The target was a SusC/RagA family TonB-linked outer membrane protein from Bacteroides, or possibly one domain of it.

Target sequence: MKKHLLFFLFLVLGSMLYAQGMKTVTGVVVDEYGEPMPGVSVVVKGTTNGTVTDLDGKFTITVPIGSILVFSFVGYQTMEVKVGANTGSIRVEMKPNYQNLDNTLD

Starting minibinder: SREEIKALIAKIQRSIKTNTDEYKMIQVMLARTKLPERKAFYKDLLPQVKALIANQKRMLAEYQAALQ

The predicted pose of the binder on its target:
Amino acid sequence: MKKHLLFFLFLVLGSMLYAQGMKTVTGVVVDEYGEPMPGVSVVVKGTTNGTVTDLDGKFTITVPIGSILVFSFVGYQTMEVKVGANTGSIRVEMKPNYQNLDNTLD
Amino acid sequence: SREEIKALIAKIQRSIKTNTDEYKMIQVMLARTKLPERKAFYKDLLPQVKALIANQKRMLAEYQAALQ
Repeated sequence: MKKHLLFFLFLVLGSMLYAQGMKTVTGVVVDEYGEPMPGVSVVVKGTTNGTVTDLDGKFTITVPIGSILVFSFVGYQTMEVKVGANTGSIRVEMKPNYQNLDNTLD
Repeated sequence: SREEIKALIAKIQRSIKTNTDEYKMIQVMLARTKLPERKAFYKDLLPQVKALIANQKRMLAEYQAALQ
């Protein structure tokens, strides 16, 4: 009896912590003129977890709460957005980088 | 070291692919925009991205030669 209760509590606690730790974020990436930006990289900072915006500039990604989403595209300034428990749908505005492109790898 | 060179090769190959895909998306944005300022920006950006990719390909060839 005590073993089944402890096992059940462990399963419930594990499930609750896992579910509260993840957030599905949707959004759109646009330029300064409100035009959608397709092909923008959306990656969780410090990981390989990411997606790319579609032809309408839209994306969907499921990430841990507290993650930082990094938005990048060649010729544009990198943007970062922190995911909170109440983050849902976001609109990200990318700004051009008006300097010449760097010829180094990284 | 040899492992460091292999890691650089993998990294630059991914970057070349990303920049190539983004080059295509800049072409899409150029074709779609009706704003003269955006057209001018994309027309100026495209040759810079192409030059970046060309430089990355030369660096890749150098890294691959260094594995010999």

Every structure and effect reported here came from a computer prediction of the interface, not from measurement.

## Round 1

We began with two edits in the binder's second helix: tyrosine 42 to aspartate and glutamine 48 to leucine. Tyr42 grazed the target's Asp31, Glu35 and Tyr76, while Gln48 lay against target Leu101 and hydrogen-bonded to its backbone.

The pair badly underperformed the starting design, our reference, in silico. No reliable pose emerged. Aspartate may have repelled the nearby acids, and leucine cannot make that hydrogen bond, but the effects could not be separated.

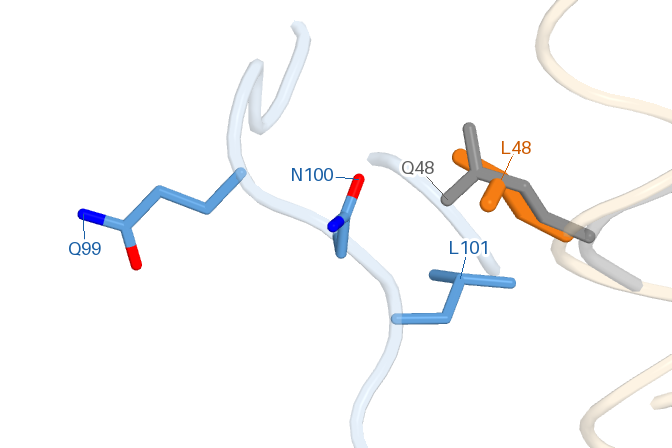
Glutamine 48 (gray) to leucine (orange), overlaid on the earlier pose, with target Gln99, Asn100 and Leu101 (blue). Each close-up shows one of several predicted models, with close polar atoms joined by dashes; a bond that most other predictions lack is treated as absent in the text.

## Round 2

Next came arginine 38 to glutamine, in the same helix. The arginine rested on target Tyr33.

This variant also underperformed by a wide margin, and its placement was uncertain. That one contact hardly explained so large a loss.

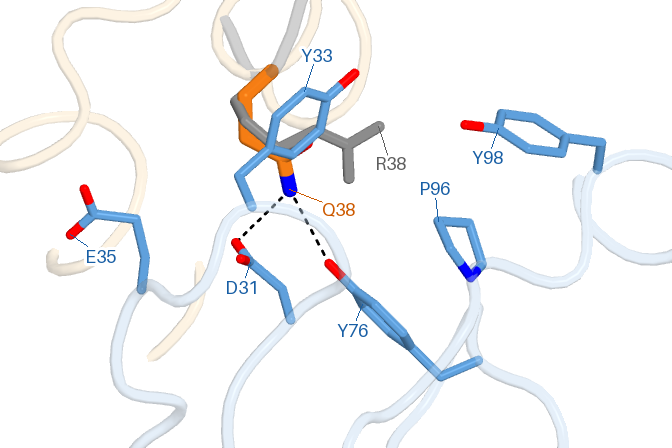
Arginine 38 to glutamine, with target Asp31, Tyr33, Glu35 and Tyr76.

## Round 3

Farther along the second helix, we changed asparagine 55 to arginine. The asparagine only brushed target Asn103.

The edit outperformed the reference in silico and was carried forward. Arg55 lay against target Asp102 and formed a salt bridge with it, so greater reach and a complementary charge probably helped. Elsewhere, binder Leu35 met target Glu35, and binder Met59 left target Leu105.

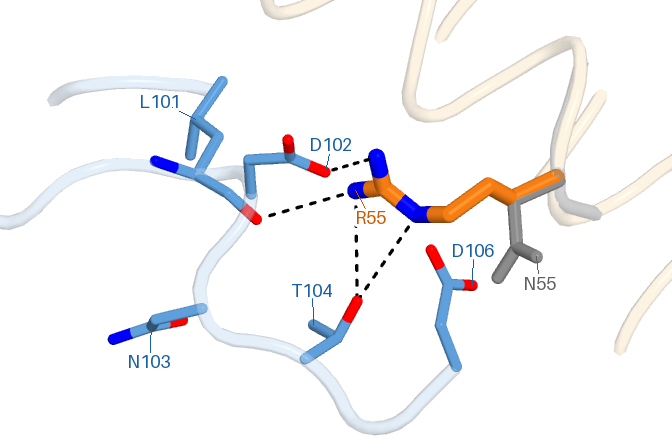
Asparagine 55 to arginine, near target Asp102 and Asn103.

## Round 4

This round combined leucine 45 to glycine with arginine 55 back to asparagine. Leu45 sat against target Gly75, and Arg55 paired with target Asp102.

The combination underperformed severely, with no dependable pose. Since the starting design had docked with Asn55, suspicion fell on the glycine, which removes a hydrophobic side chain and tends to destabilize helices.

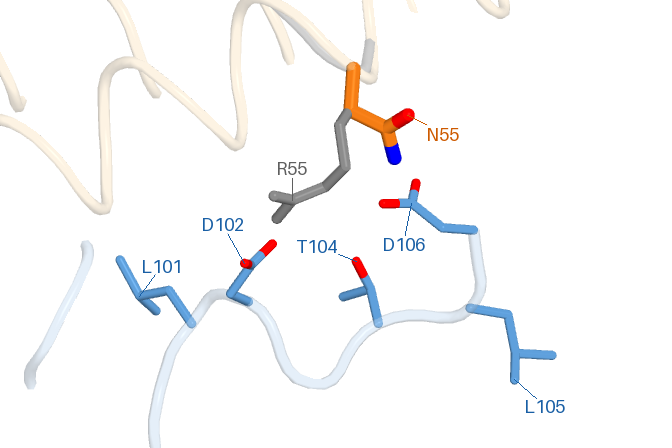
Arginine 55 to asparagine, overlaid on the earlier pose, near target Asp102 and Leu105.

## Round 5

We then tried arginine 38 to proline with arginine 58 to tryptophan. Arg38 touched target Tyr33 and now hydrogen-bonded to Tyr76, while Arg58 had no lasting partner.

In silico this was a tie, and the reference stayed. Pro38 nestled against target Tyr33 and Glu35, and Trp58 found no stable contact. Binder Glu37 and Phe41 also reached Tyr33, though Leu35 lost it. Proline can fit near a helix's start, and this repacking perhaps compensated in a way glutamine had not.

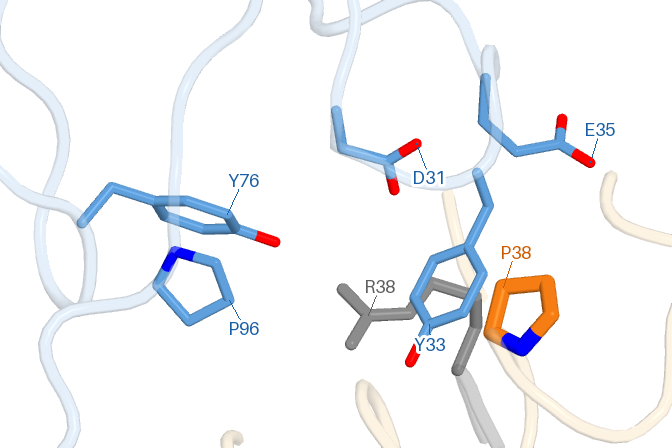
Arginine 38 to proline, beside target Tyr33, Glu35 and Tyr76.

## Round 6

Here the edit was arginine 55 to glutamine, at the residue bridging to target Asp102.

It underperformed the reference. Gln55 settled against target Asn103, and the salt bridge was gone. Like asparagine, glutamine is neutral and shorter than arginine, which again suggested that charge or reach mattered.

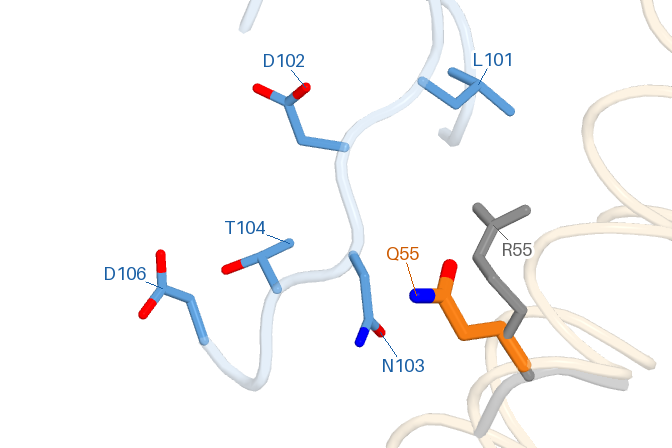
Arginine 55 to glutamine, near target Asp102 and Asn103.

## Round 7

Moving to the first helix, we changed glutamate 22 to methionine. The glutamate leaned on target Phe73 and hydrogen-bonded to the backbone of Val74.

The variant underperformed heavily in silico and could not be placed reliably. Methionine offers similar length but poor hydrogen bonding, so it may have left that backbone without a polar partner.

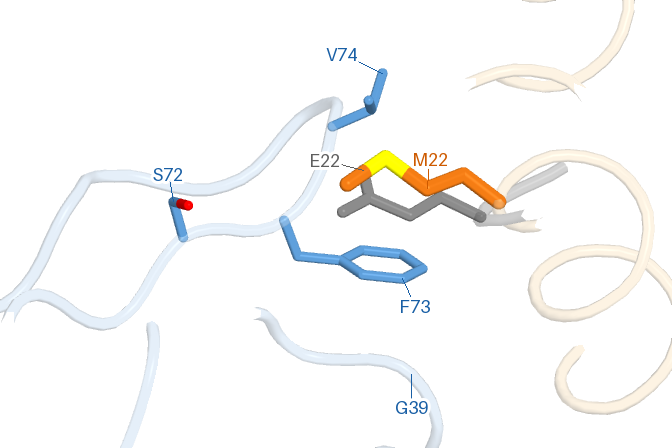
Glutamate 22 to methionine, with target Phe73 and Val74.

## Round 8

At the same site, against target Phe73 and the Val74 backbone, we tried glutamate 22 to aspartate.

This too underperformed, though less drastically. Asp22 kept the hydrogen bond and touched both residues, and binder Met25 reached target Leu55. The contacts did not explain the loss, although aspartate's shorter reach and poorer fit in helices might.

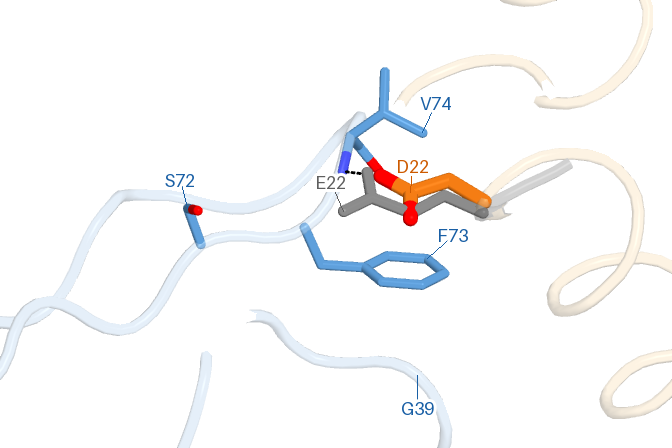
Glutamate 22 to aspartate, beside target Phe73 and Val74.

## Round 9

Two edits came together: asparagine 19 to tyrosine in the first helix, and leucine 35 to tyrosine in the connecting loop. Asn19 skimmed target Val74, and Leu35 lay against target Tyr33 and Glu35.

The pair outperformed the reference in silico, and both were kept. Tyr19 covered Val74, while Tyr35 retained leucine's partners. New hydrogen bonds linked the backbone of binder Lys34 to target Glu35, and binder Arg38 to target Tyr98. Broad rings plausibly filled the interface better, but neither edit could claim the credit alone.

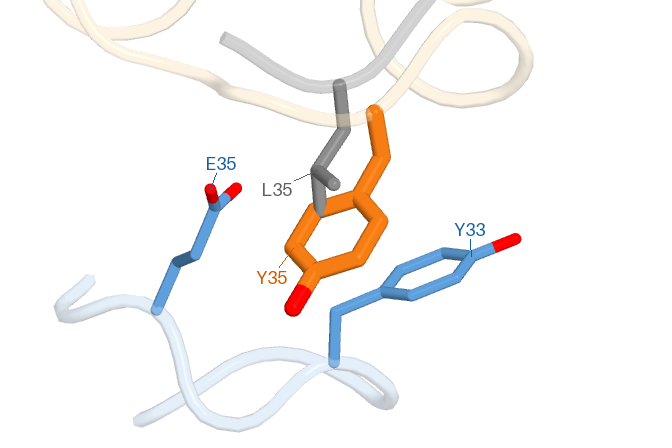
Leucine 35 to tyrosine, against target Tyr33 and Glu35.

## Round 10

We next changed glutamate 22 to arginine. The glutamate now touched both Phe73 and Val74 on the target, still bonding to the Val74 backbone.

Arginine underperformed in silico. It kept the packing but traded the backbone hydrogen bond for one to target Ser41. The site seemed to prefer a hydrogen-bond acceptor with glutamate's length.

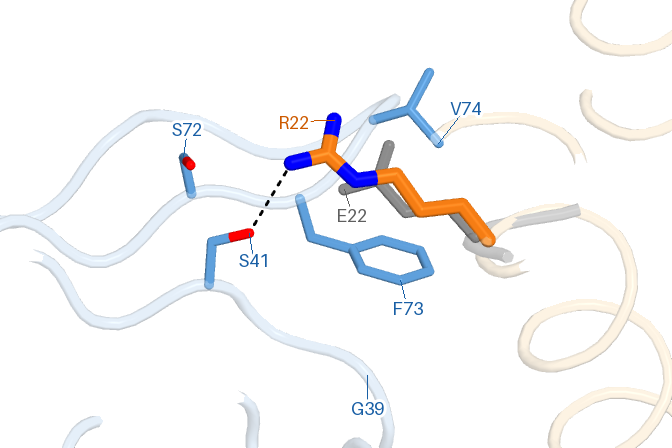
Glutamate 22 to arginine, with target Ser41, Phe73 and Val74.

## Round 11

In the second helix, we paired tyrosine 42 to leucine with glutamine 56 to leucine. Tyr42 rested on and hydrogen-bonded to target Tyr76, while Gln56 scarcely met target Asp106.

The variant ran level with the reference and was set aside. Leu42 nearly lost Tyr76, but Leu56 found target Leu105. Binder Arg38 swapped its bond to target Tyr98 for a salt bridge with Asp31. Gains and losses may have canceled.

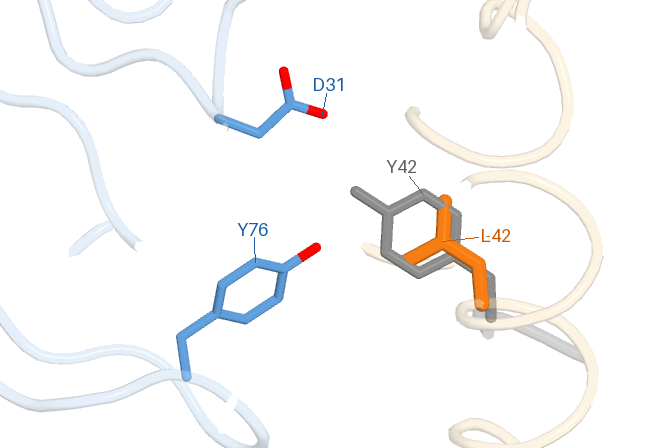
Tyrosine 42 to leucine, near target Asp31 and Tyr76.

## Round 12

This round joined arginine 32 to alanine with tyrosine 35 back to leucine. Arg32, at the end of the first helix, hydrogen-bonded to the backbone of target Leu55. Tyr35 lay on target Tyr33 and Glu35.

Together they underperformed sharply in silico. Leu35 kept those partners, but Ala32 held nothing, and binder Thr33 and Lys34 both lost their hydrogen bonds to target Glu35. The loop's hold apparently loosened, through either edit or both.

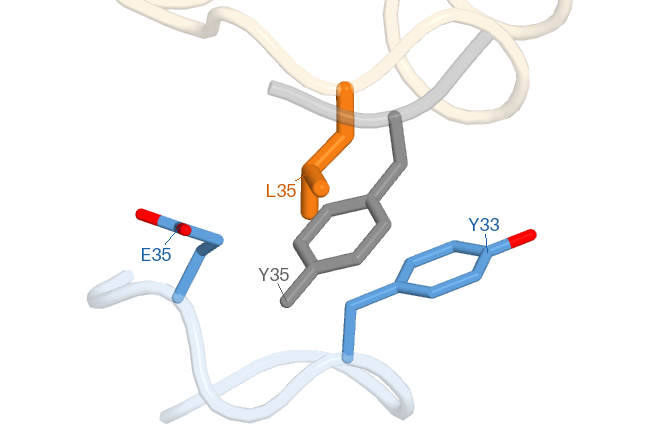
Tyrosine 35 to leucine, beside target Tyr33 and Glu35.

## Round 13

With tyrosine 19 to phenylalanine, we removed the hydroxyl from the ring covering target Val74.

Performance was essentially unchanged, so tyrosine stayed. Phe19 made the same contact, suggesting that the hydroxyl added little against this nonpolar side chain.

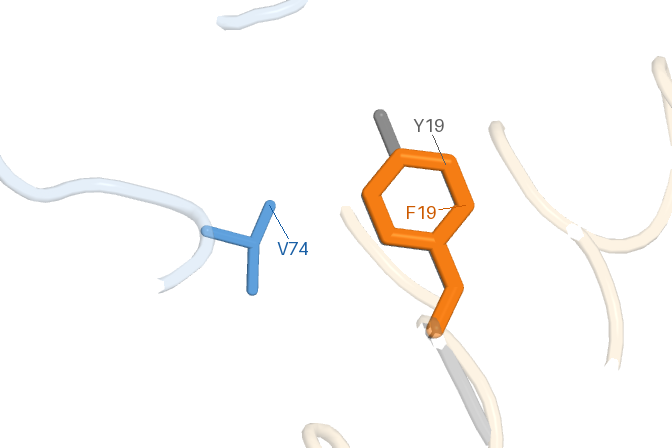
Tyrosine 19 to phenylalanine, against target Val74.

## Round 14

In the loop, we changed lysine 34 to glutamine. The lysine's backbone hydrogen-bonded to target Glu35.

The edit matched the reference in silico and was not kept. Gln34 made the same bond, presumably because a main-chain interaction depends little on the side chain.

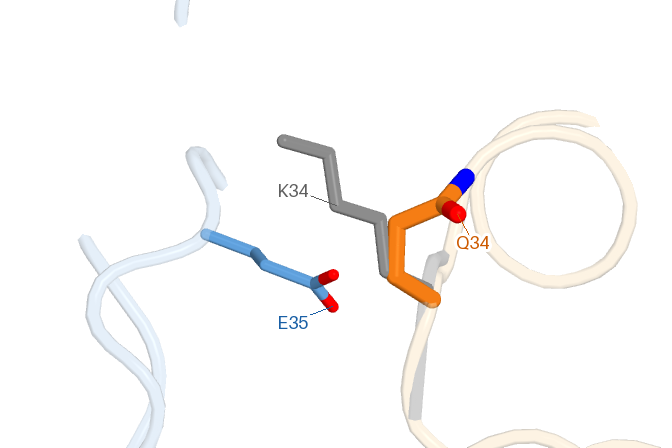
Lysine 34 to glutamine, beside target Glu35.

## Round 15

Then came glutamine 56 to lysine, where the binder made only glancing contact with target Asp106.

It neither outperformed nor underperformed, and the reference stood. Lys56 hydrogen-bonded to the backbone of Asp106, but a bond at the target's probably flexible end may be worth little.

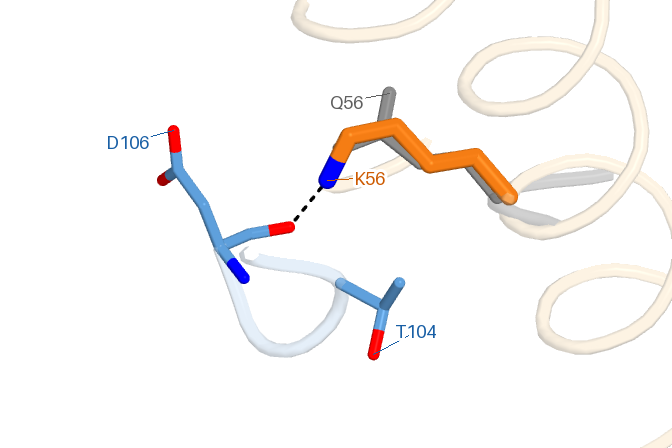
Glutamine 56 to lysine, near target Thr104 and Asp106.

## Round 16

We tested arginine 32 to aspartate, at the residue that bonded to the backbone of target Leu55.

The variant underperformed in silico. Asp32 had no steady partner, and binder Arg38 shifted from target Tyr98 toward Asp31 and Glu35. Like alanine, aspartate is short and cannot donate a side-chain hydrogen bond to a backbone carbonyl, a likely source of the loss.

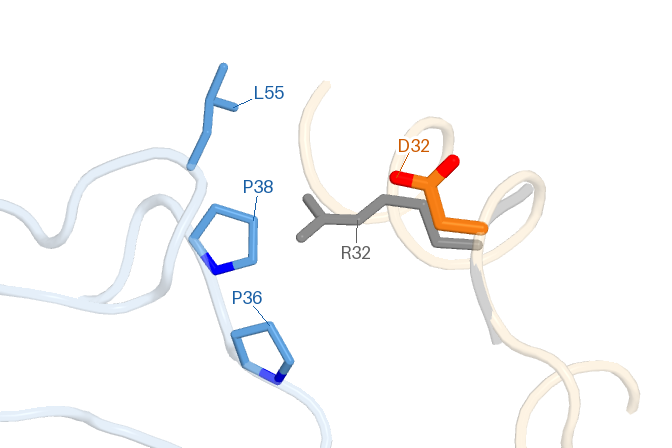
Arginine 32 to aspartate, with target Pro36, Pro38 and Leu55.

## Round 17

In the second helix, we changed phenylalanine 41 to tyrosine. Its ring sat among the target's Tyr76, Pro96 and Tyr98.

The result was on a par with the reference, which we retained. Tyr41 preserved that packing and added hydrogen bonds to the backbones of target Gly75 and Asn97. These perhaps only repaid the cost of taking the hydroxyl out of water.

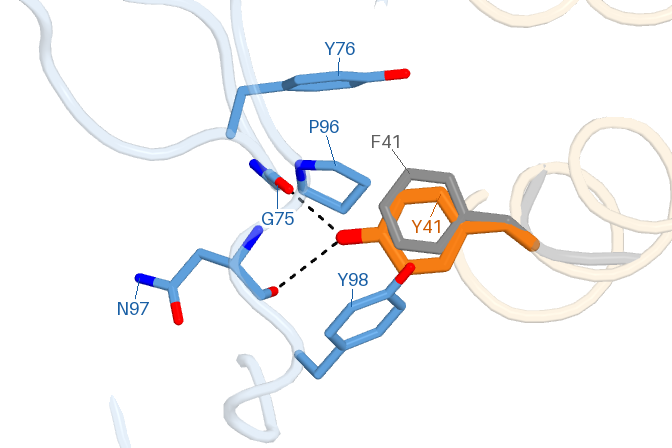
Phenylalanine 41 to tyrosine, among target Gly75, Tyr76, Pro96, Asn97 and Tyr98.

## What the predictions favored

The best design came from round 9 and carried asparagine 19 to tyrosine, leucine 35 to tyrosine and asparagine 55 to arginine. It far outperformed the starting design in silico, with a confidently predicted interface.

Final sequence: SREEIKALIAKIQRSIKTYTDEYKMIQVMLARTKYPERKAFYKDLLPQVKALIARQKRMLAEYQAALQ

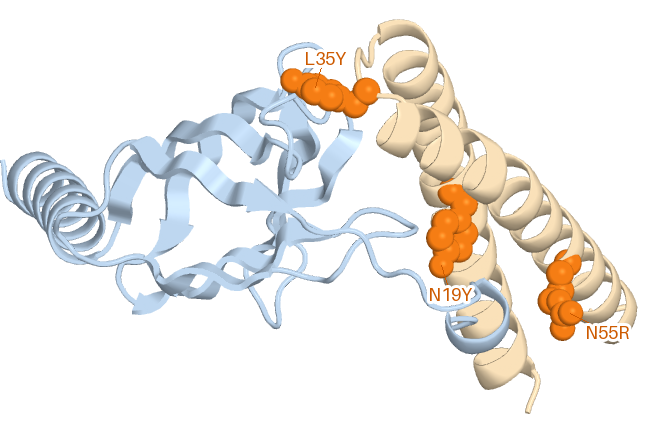
The final complex, with the target pale blue, the binder pale orange and the changed side chains as orange spheres.

The predictions favored a hydrophobic core with polar anchors. Binder Met25, Ile26 and Met29, never edited, gathered around target Phe73. Leu45 met target Gly75 and Leu101, and either aromatic ring at binder position 41 suited target Tyr76, Pro96 and Tyr98. Rings at binder positions 19 and 35, introduced together, covered target Val74 and Tyr33.

The clearest polar preferences were binder Glu22 and Arg32, reaching the target backbone at Val74 and Leu55. Arginine was also favored at binder position 55, although in the final model it lay against target Leu105 without the Asp102 salt bridge.

The models argued against replacing those anchors, against glutamine at binder position 38 or glycine at 45, and against combining Asp42 with Leu48. Extra hydrogen bonds from binder positions 41 and 56 brought no clear predicted gain.